# Tuning a minibinder against peptide deformylase

The binder covers a surface of peptide deformylase from a Paracoccaceae bacterium that includes one face of a helix, a neighboring glycine-rich loop and an acidic loop. The minibinder has 67 residues, with three helices joined by loops.

Target sequence: MTVRRILYYPNPALRKEAKLISKITRETRHLARDMLDTMYDAGGIGLAAPQIGVNLQMFTMDCGNEDEPARVFINPTIIDSSEETETAQEGCLSFPEQYVDIERPFHCSVRYRNLVGKIVKESFEGLEARCVQHEIDHLKGKLFIDHVSILQRNILLHNLKKLLAERQVRGPKFQRS

Starting binder: MTLEELLLDDDDDDDDEERRRRLRFYRAYREFLIAQRRRYEENGREFRQPPEFREFYEAWLERYRRQ

Structure prediction before any mutation:
């Protein structure tokens, strides 16, 4: 229903460990709908609830896989990951215009609840595996910058700080709605 | 619950037109996203969220609104 504001680093909400969702209620379903709307409005493929200031274990994903619907993950846990890794570029909606190469397991398996509360075990590879690992990190207060050297992190954060300062001075007048 | 069932859920005061508008946009965006991923993979490229993806999304959104 409603597009939510995405929080930018260094907002402290991004570093909190998210809480389990004990019951799936209408509020849970409304949150999931808002997160899908927010993710799509931002042109993203993944969004975690802490990124909109909600400290709950939920994320959404749509990697554009023709054979798979968009999904909502509740209380997700990685239950297996491969020794085989892949290095690929990642971005994050909470770090606008920032991209860095990150090494992650190529395969992983996730146990989670869907929106009806059913326990699901699902295996992922490639882009989907990368995305679920990225989003589950958010739920632990871990950010993709935690995977890079201190030097690369400082350069990235300097560039991010400059970008956000420019947006704040220029204001929304340079952005479409 | 499927995502279509979530988008059609009327637990709040949304009217039928708002629900239909959400569902139409969801389907259209998924078609766009699937097409982008296919294009990258057919050209031997990894599908990512690069800066140009956001520019493609904004151009697509503009065309969608004209329909």

All structures here are models, and every verdict on binding is a prediction computed from them, not a measurement. Each step makes two edits to the current lead, the best design so far, so neither edit alone can take the credit or blame.

## Helices 2 and 3 and their connecting loop

Step 1. What do Q49->T and Y57->R do to the starting binder?

Result: Predicted binding is about unchanged, so the start remains the current lead. Loop residue Q49 lies against target G44 and makes a backbone hydrogen bond to Y99; threonine bonds to the G43 backbone instead. In helix 3, arginine swaps tyrosine's contacts with target Y40 and G43 for a salt bridge to D41. The pose shifts, and gains and losses may cancel.

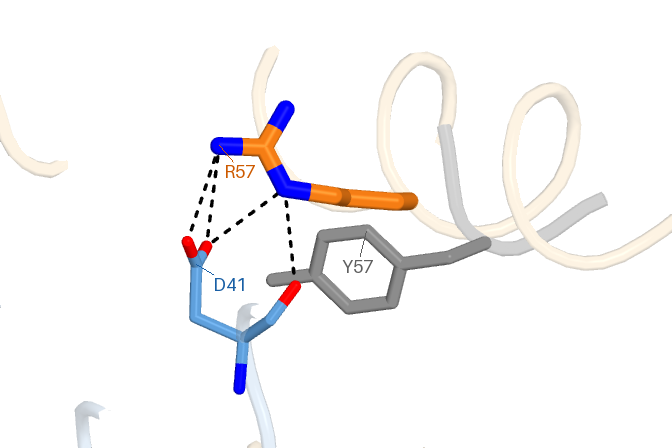
Y57->R near target D41, with the old binder laid onto the new pose; close-ups show old side chains in gray, new ones in orange and target residues in blue. These views use one predicted model apiece and draw its polar contacts as dashes; the description keeps to bonds found in a majority of the models.

Step 2. How does the binder respond to L33->D and F53->Q?

Result: Predicted binding is greatly reduced. The variant cannot be placed reliably, so its contacts are unknown. Binder L33, in helix 2, normally rests on target D62, C63 and G64, while F53 only grazes G43. Aspartate plausibly removes nonpolar packing and brings a like charge up to D62.

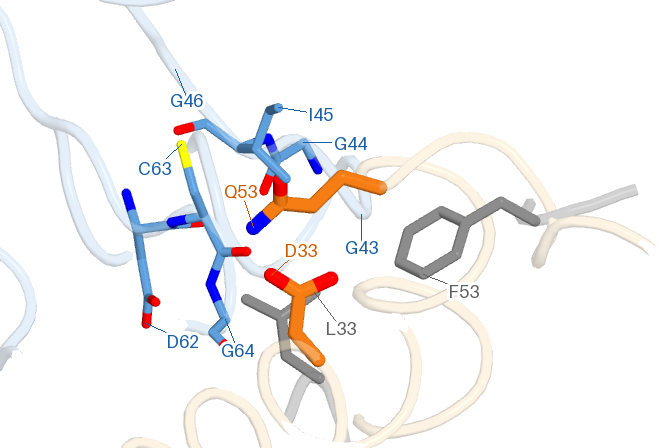
L33->D and F53->Q laid onto the earlier pose, near target G43 to G46 and D62 to G64.

Step 3. What follows from F25->N and R38->A in helix 2?

Result: Predicted binding stays about level, and neither edit is kept. Binder F25 only brushes target Y40, and R38 forms a salt bridge with E66. Neither replacement keeps a steady contact, suggesting that both interactions are dispensable here.

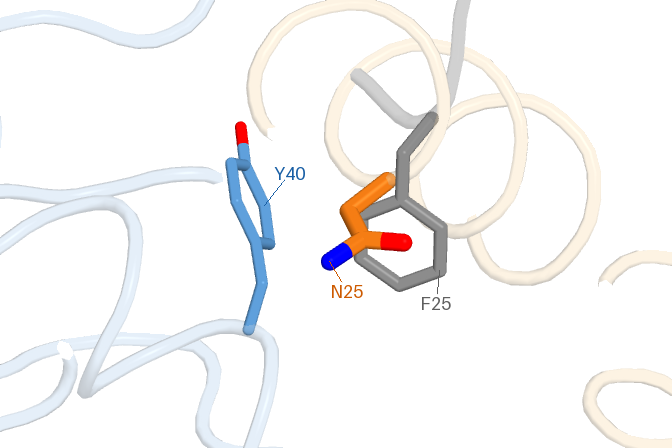
F25->N beside target Y40.

Step 4. What happens with Y26->A and Q49->T?

Result: Predicted binding is greatly improved, and this becomes the current lead. Alanine still touches target Y40, so that contact needs no ring. Binder T49 leaves glutamine's partners, G44 and Y99, and settles against I45, whose nonpolar side chain suits threonine's methyl group. Less bulk may let helix 2 seat better.

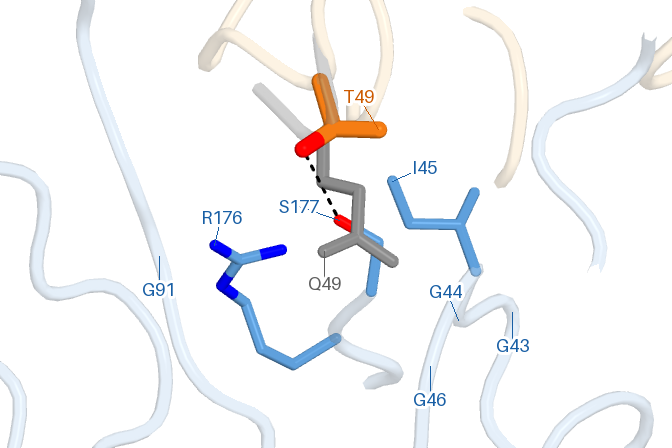
Q49->T near target G43 to G46, G91, R176 and S177.

Step 5. How do I34->N and E46->K fare?

Result: Predicted binding is sharply reduced, and no dependable pose emerges. Binder E46 starts near target E86, so lysine might be expected to relieve repulsion. However, I34 packs against target G64 and E66, and replacing it with a polar amide may cost more than the charge reversal offers.

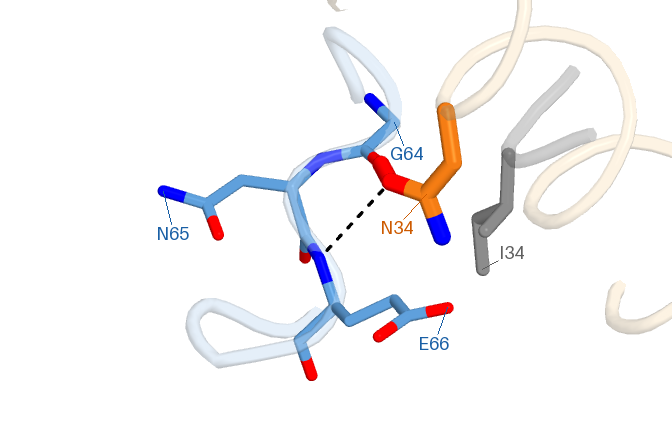
I34->N near target G64, N65 and E66.

Step 6. What comes of T49->G and Y57->R?

Result: The pair reduces predicted binding. Glycine has no side chain to hold against target I45. In the current lead, Y57 bonds to the target's D41 backbone and lies on G43; arginine makes no lasting contact. Its salt bridge from step 1 does not recur, suggesting that it depends on the pose.

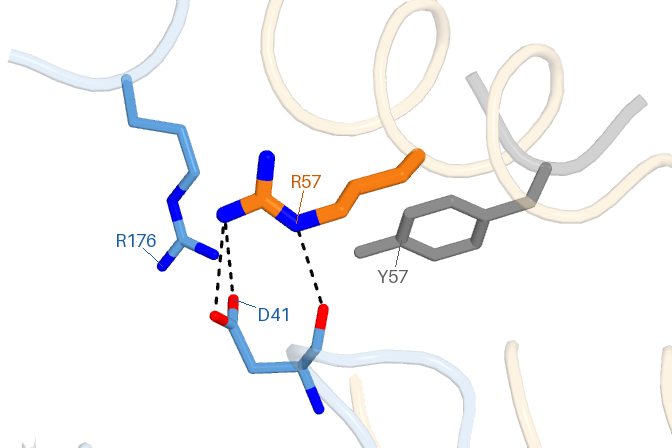
Y57->R near target D41 and R176, with the old binder laid onto the new pose.

Step 7. What is the effect of R37->H and T49->E?

Result: Predicted binding is much reduced, leaving no trustworthy pose. Binder R37 bonds to the target's C63 backbone, lies along G64 and N65, and pairs with E128. Histidine, shorter and mostly neutral, probably cannot do all this. Glutamate at 49 would also put a charge beside nonpolar target I45.

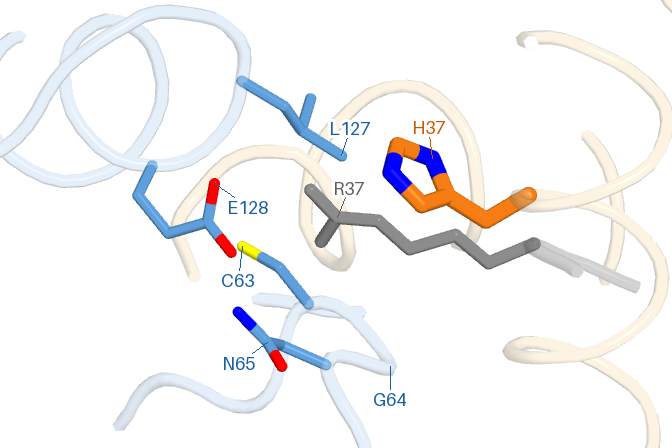
R37->H laid onto the earlier pose, near target C63 to N65, L127 and E128.

Step 8. Where do F47->L and R54->P leave the design?

Result: They leave predicted binding reduced. Leucine preserves the loop's packing on target L127. Proline, however, loses arginine's hydrogen bond to the target's A42 backbone, merely skims Y99, and may distort helix 3. Binder L33 also loses touch with target C63 and G64.

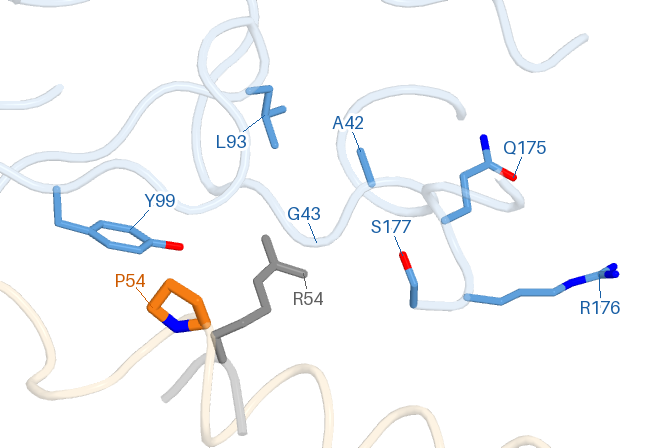
R54->P near target A42, G43, L93 and Y99.

Step 9. What do I34->V and R48->Y bring?

Result: Predicted binding is improved, and both edits enter the current lead. Valine retains isoleucine's packing on target G64 and E66. Loop residue 48 trades a salt bridge with target E86 and contact with A88 for packing on I45 and L127. Covering these nonpolar residues with a ring may be worth more than the ion pair.

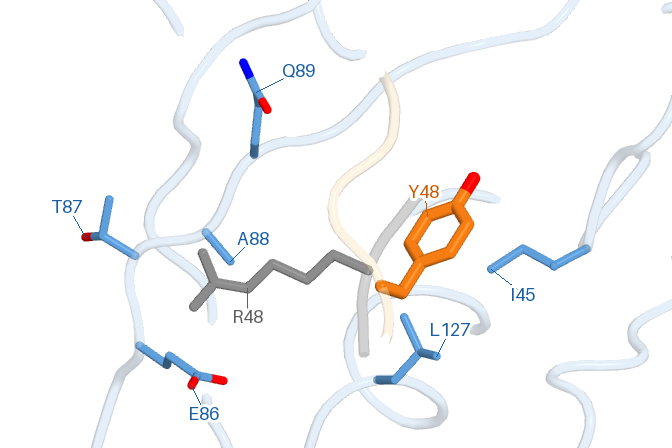
R48->Y near target I45, E86 to Q89 and L127.

Step 10. What if Y48->R is combined with Y57->S?

Result: The combination greatly reduces predicted binding. Arginine gives up target I45 and L127 without recovering its salt bridge, only just reaching A88. Serine loses tyrosine's hold on target D41, A42 and G43, probably because it is too short. Binder Y29 also loses its bond to the G44 backbone.

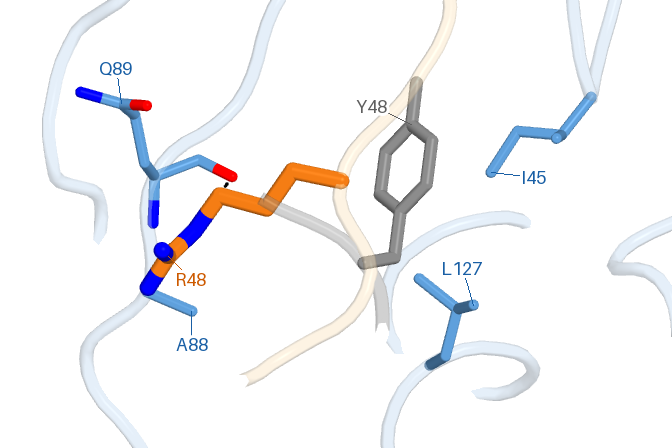
Y48->R near target I45, A88, Q89 and L127.

Step 11. How does helix 2 take A26->L and Y29->F?

Result: Predicted binding is reduced by a wide margin. Phenylalanine keeps the packing on target Y40 and G43, but lacks the hydroxyl that bonds to the G43 and G44 backbones. Leucine adds target M1 and D37 to alanine's Y40 contact. Lost hydrogen bonds, crowding or both could explain the drop.

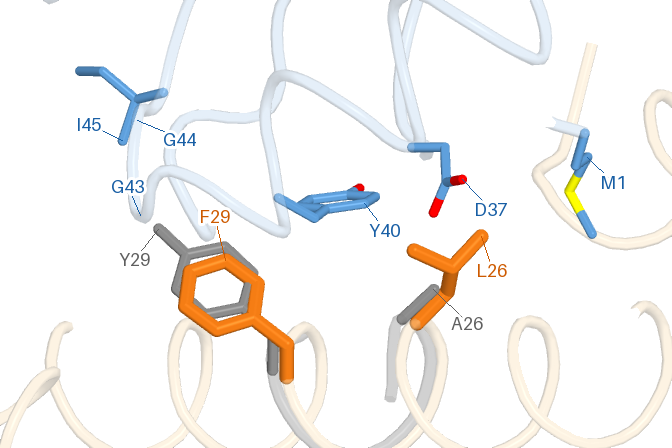
Y29->F and A26->L near target M1, D37, Y40 and G43 to I45.

## The wider interface, including helix 1

Step 12. What do the loop edits L8->Q and P50->G do?

Result: Predicted binding is improved, giving a new current lead. Position 8 hardly touches target R33 either way. Proline packs on target Q89, E90 and Y99, whereas glycine only brushes Q89 and Y99. Binder Y48 moves from I45 and L127 to Q89, and T49 regains I45, a contact lost in step 9. Flexibility may help the loop settle, but the contacts do not clearly explain the gain.

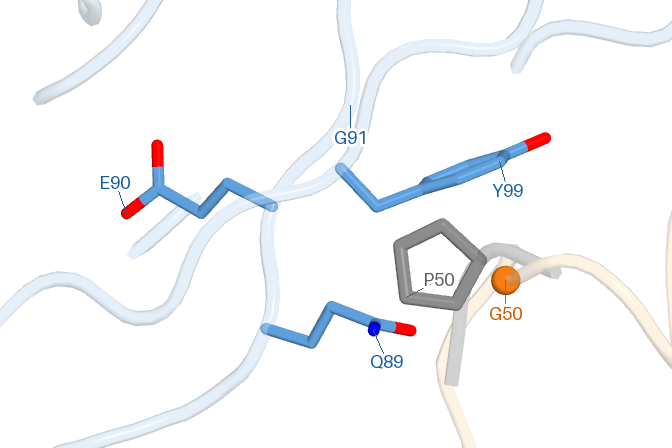
P50->G near target Q89, E90, G91 and Y99.

Step 13. What results from L3->Y and L33->Q?

Result: Predicted binding is reduced. In helix 1, residue 3 moves from target Y40 to L36 and D37, hydrogen bonding to the latter. Glutamine bonds to the target's D62 and G64 backbones but keeps only G64 of leucine's packing partners, losing I45, D62 and C63. As in step 2, this site appears to prefer a nonpolar residue.

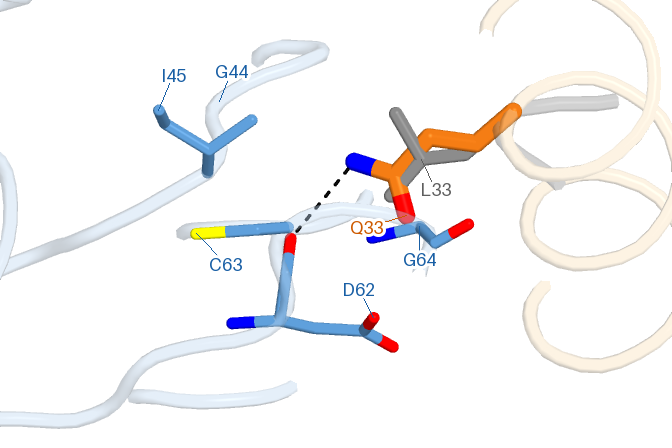
L33->Q near target G44, I45 and D62 to G64.

Step 14. What changes with R37->Q and R38->E?

Result: Here predicted binding is strongly reduced. Glutamine still touches target G64 but loses the C63 hydrogen bond and the E128 salt bridge. Glutamate turns attraction to target E66 into likely repulsion. Since step 3 tolerates alanine at 38, the likelier causes are losing R37 and adding negative charge.

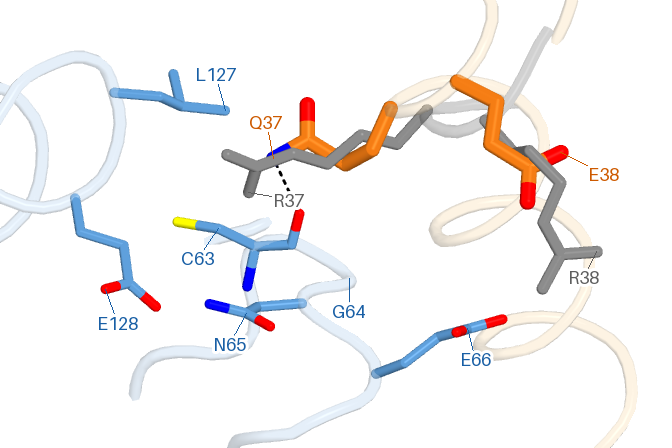
R37->Q and R38->E near target C63 to E66, L127 and E128.

Step 15. How do L7->W and F47->V compare with the current lead?

Result: With these edits, predicted binding is reduced. Binder L7 touches target M1 and L36; tryptophan spreads over R33, L36 and Y40 and bonds to D37. Meanwhile, valine no longer holds target L127, binder L3 leaves Y40, and L33 leaves I45. The new contacts apparently fail to repay these losses.

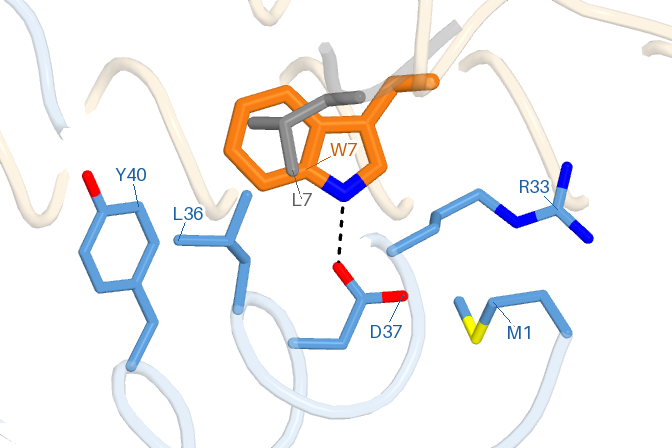
L7->W near target M1, R33, L36, D37 and Y40.

## The whole interface

The best design is the lead from step 12, carrying L8->Q, Y26->A, I34->V, R48->Y, Q49->T and P50->G. Its modeled interface is confident, and its predicted binding is greatly improved over the start.

Final binder: MTLEELLQDDDDDDDDEERRRRLRFARAYREFLVAQRRRYEENGREFYTGPEFREFYEAWLERYRRQ

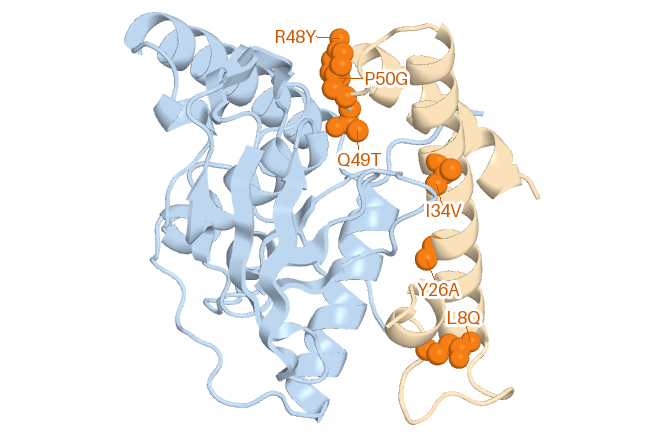
The final complex, with the target pale blue, the binder pale orange and side chains that differ from the start as orange spheres.

As far as paired edits can show, the predictions favor an interface carried by binder helix 2. They favor a small residue at 26 against target Y40, tyrosine at 29 to bond with the G43 and G44 backbones, nonpolar residues at 33 and 34 against the loop around G64, and arginine at 37 to reach C63 and E128.

Beyond that helix, they favor a large nonpolar side chain at 47 for target L127, followed by tyrosine, threonine and glycine at 48 to 50, near Q89 and I45. Binder R54 and Y57 are best kept for their hydrogen bonds to the target backbone, and leucines at 3 and 7 for packing around Y40 and L36.

The predictions argue against negative charge facing target D62 or E66, polar replacements at binder 33 and 34, proline at 54, and extra bulk at 3, 7 or 26 that adds contacts without preserving the existing ones.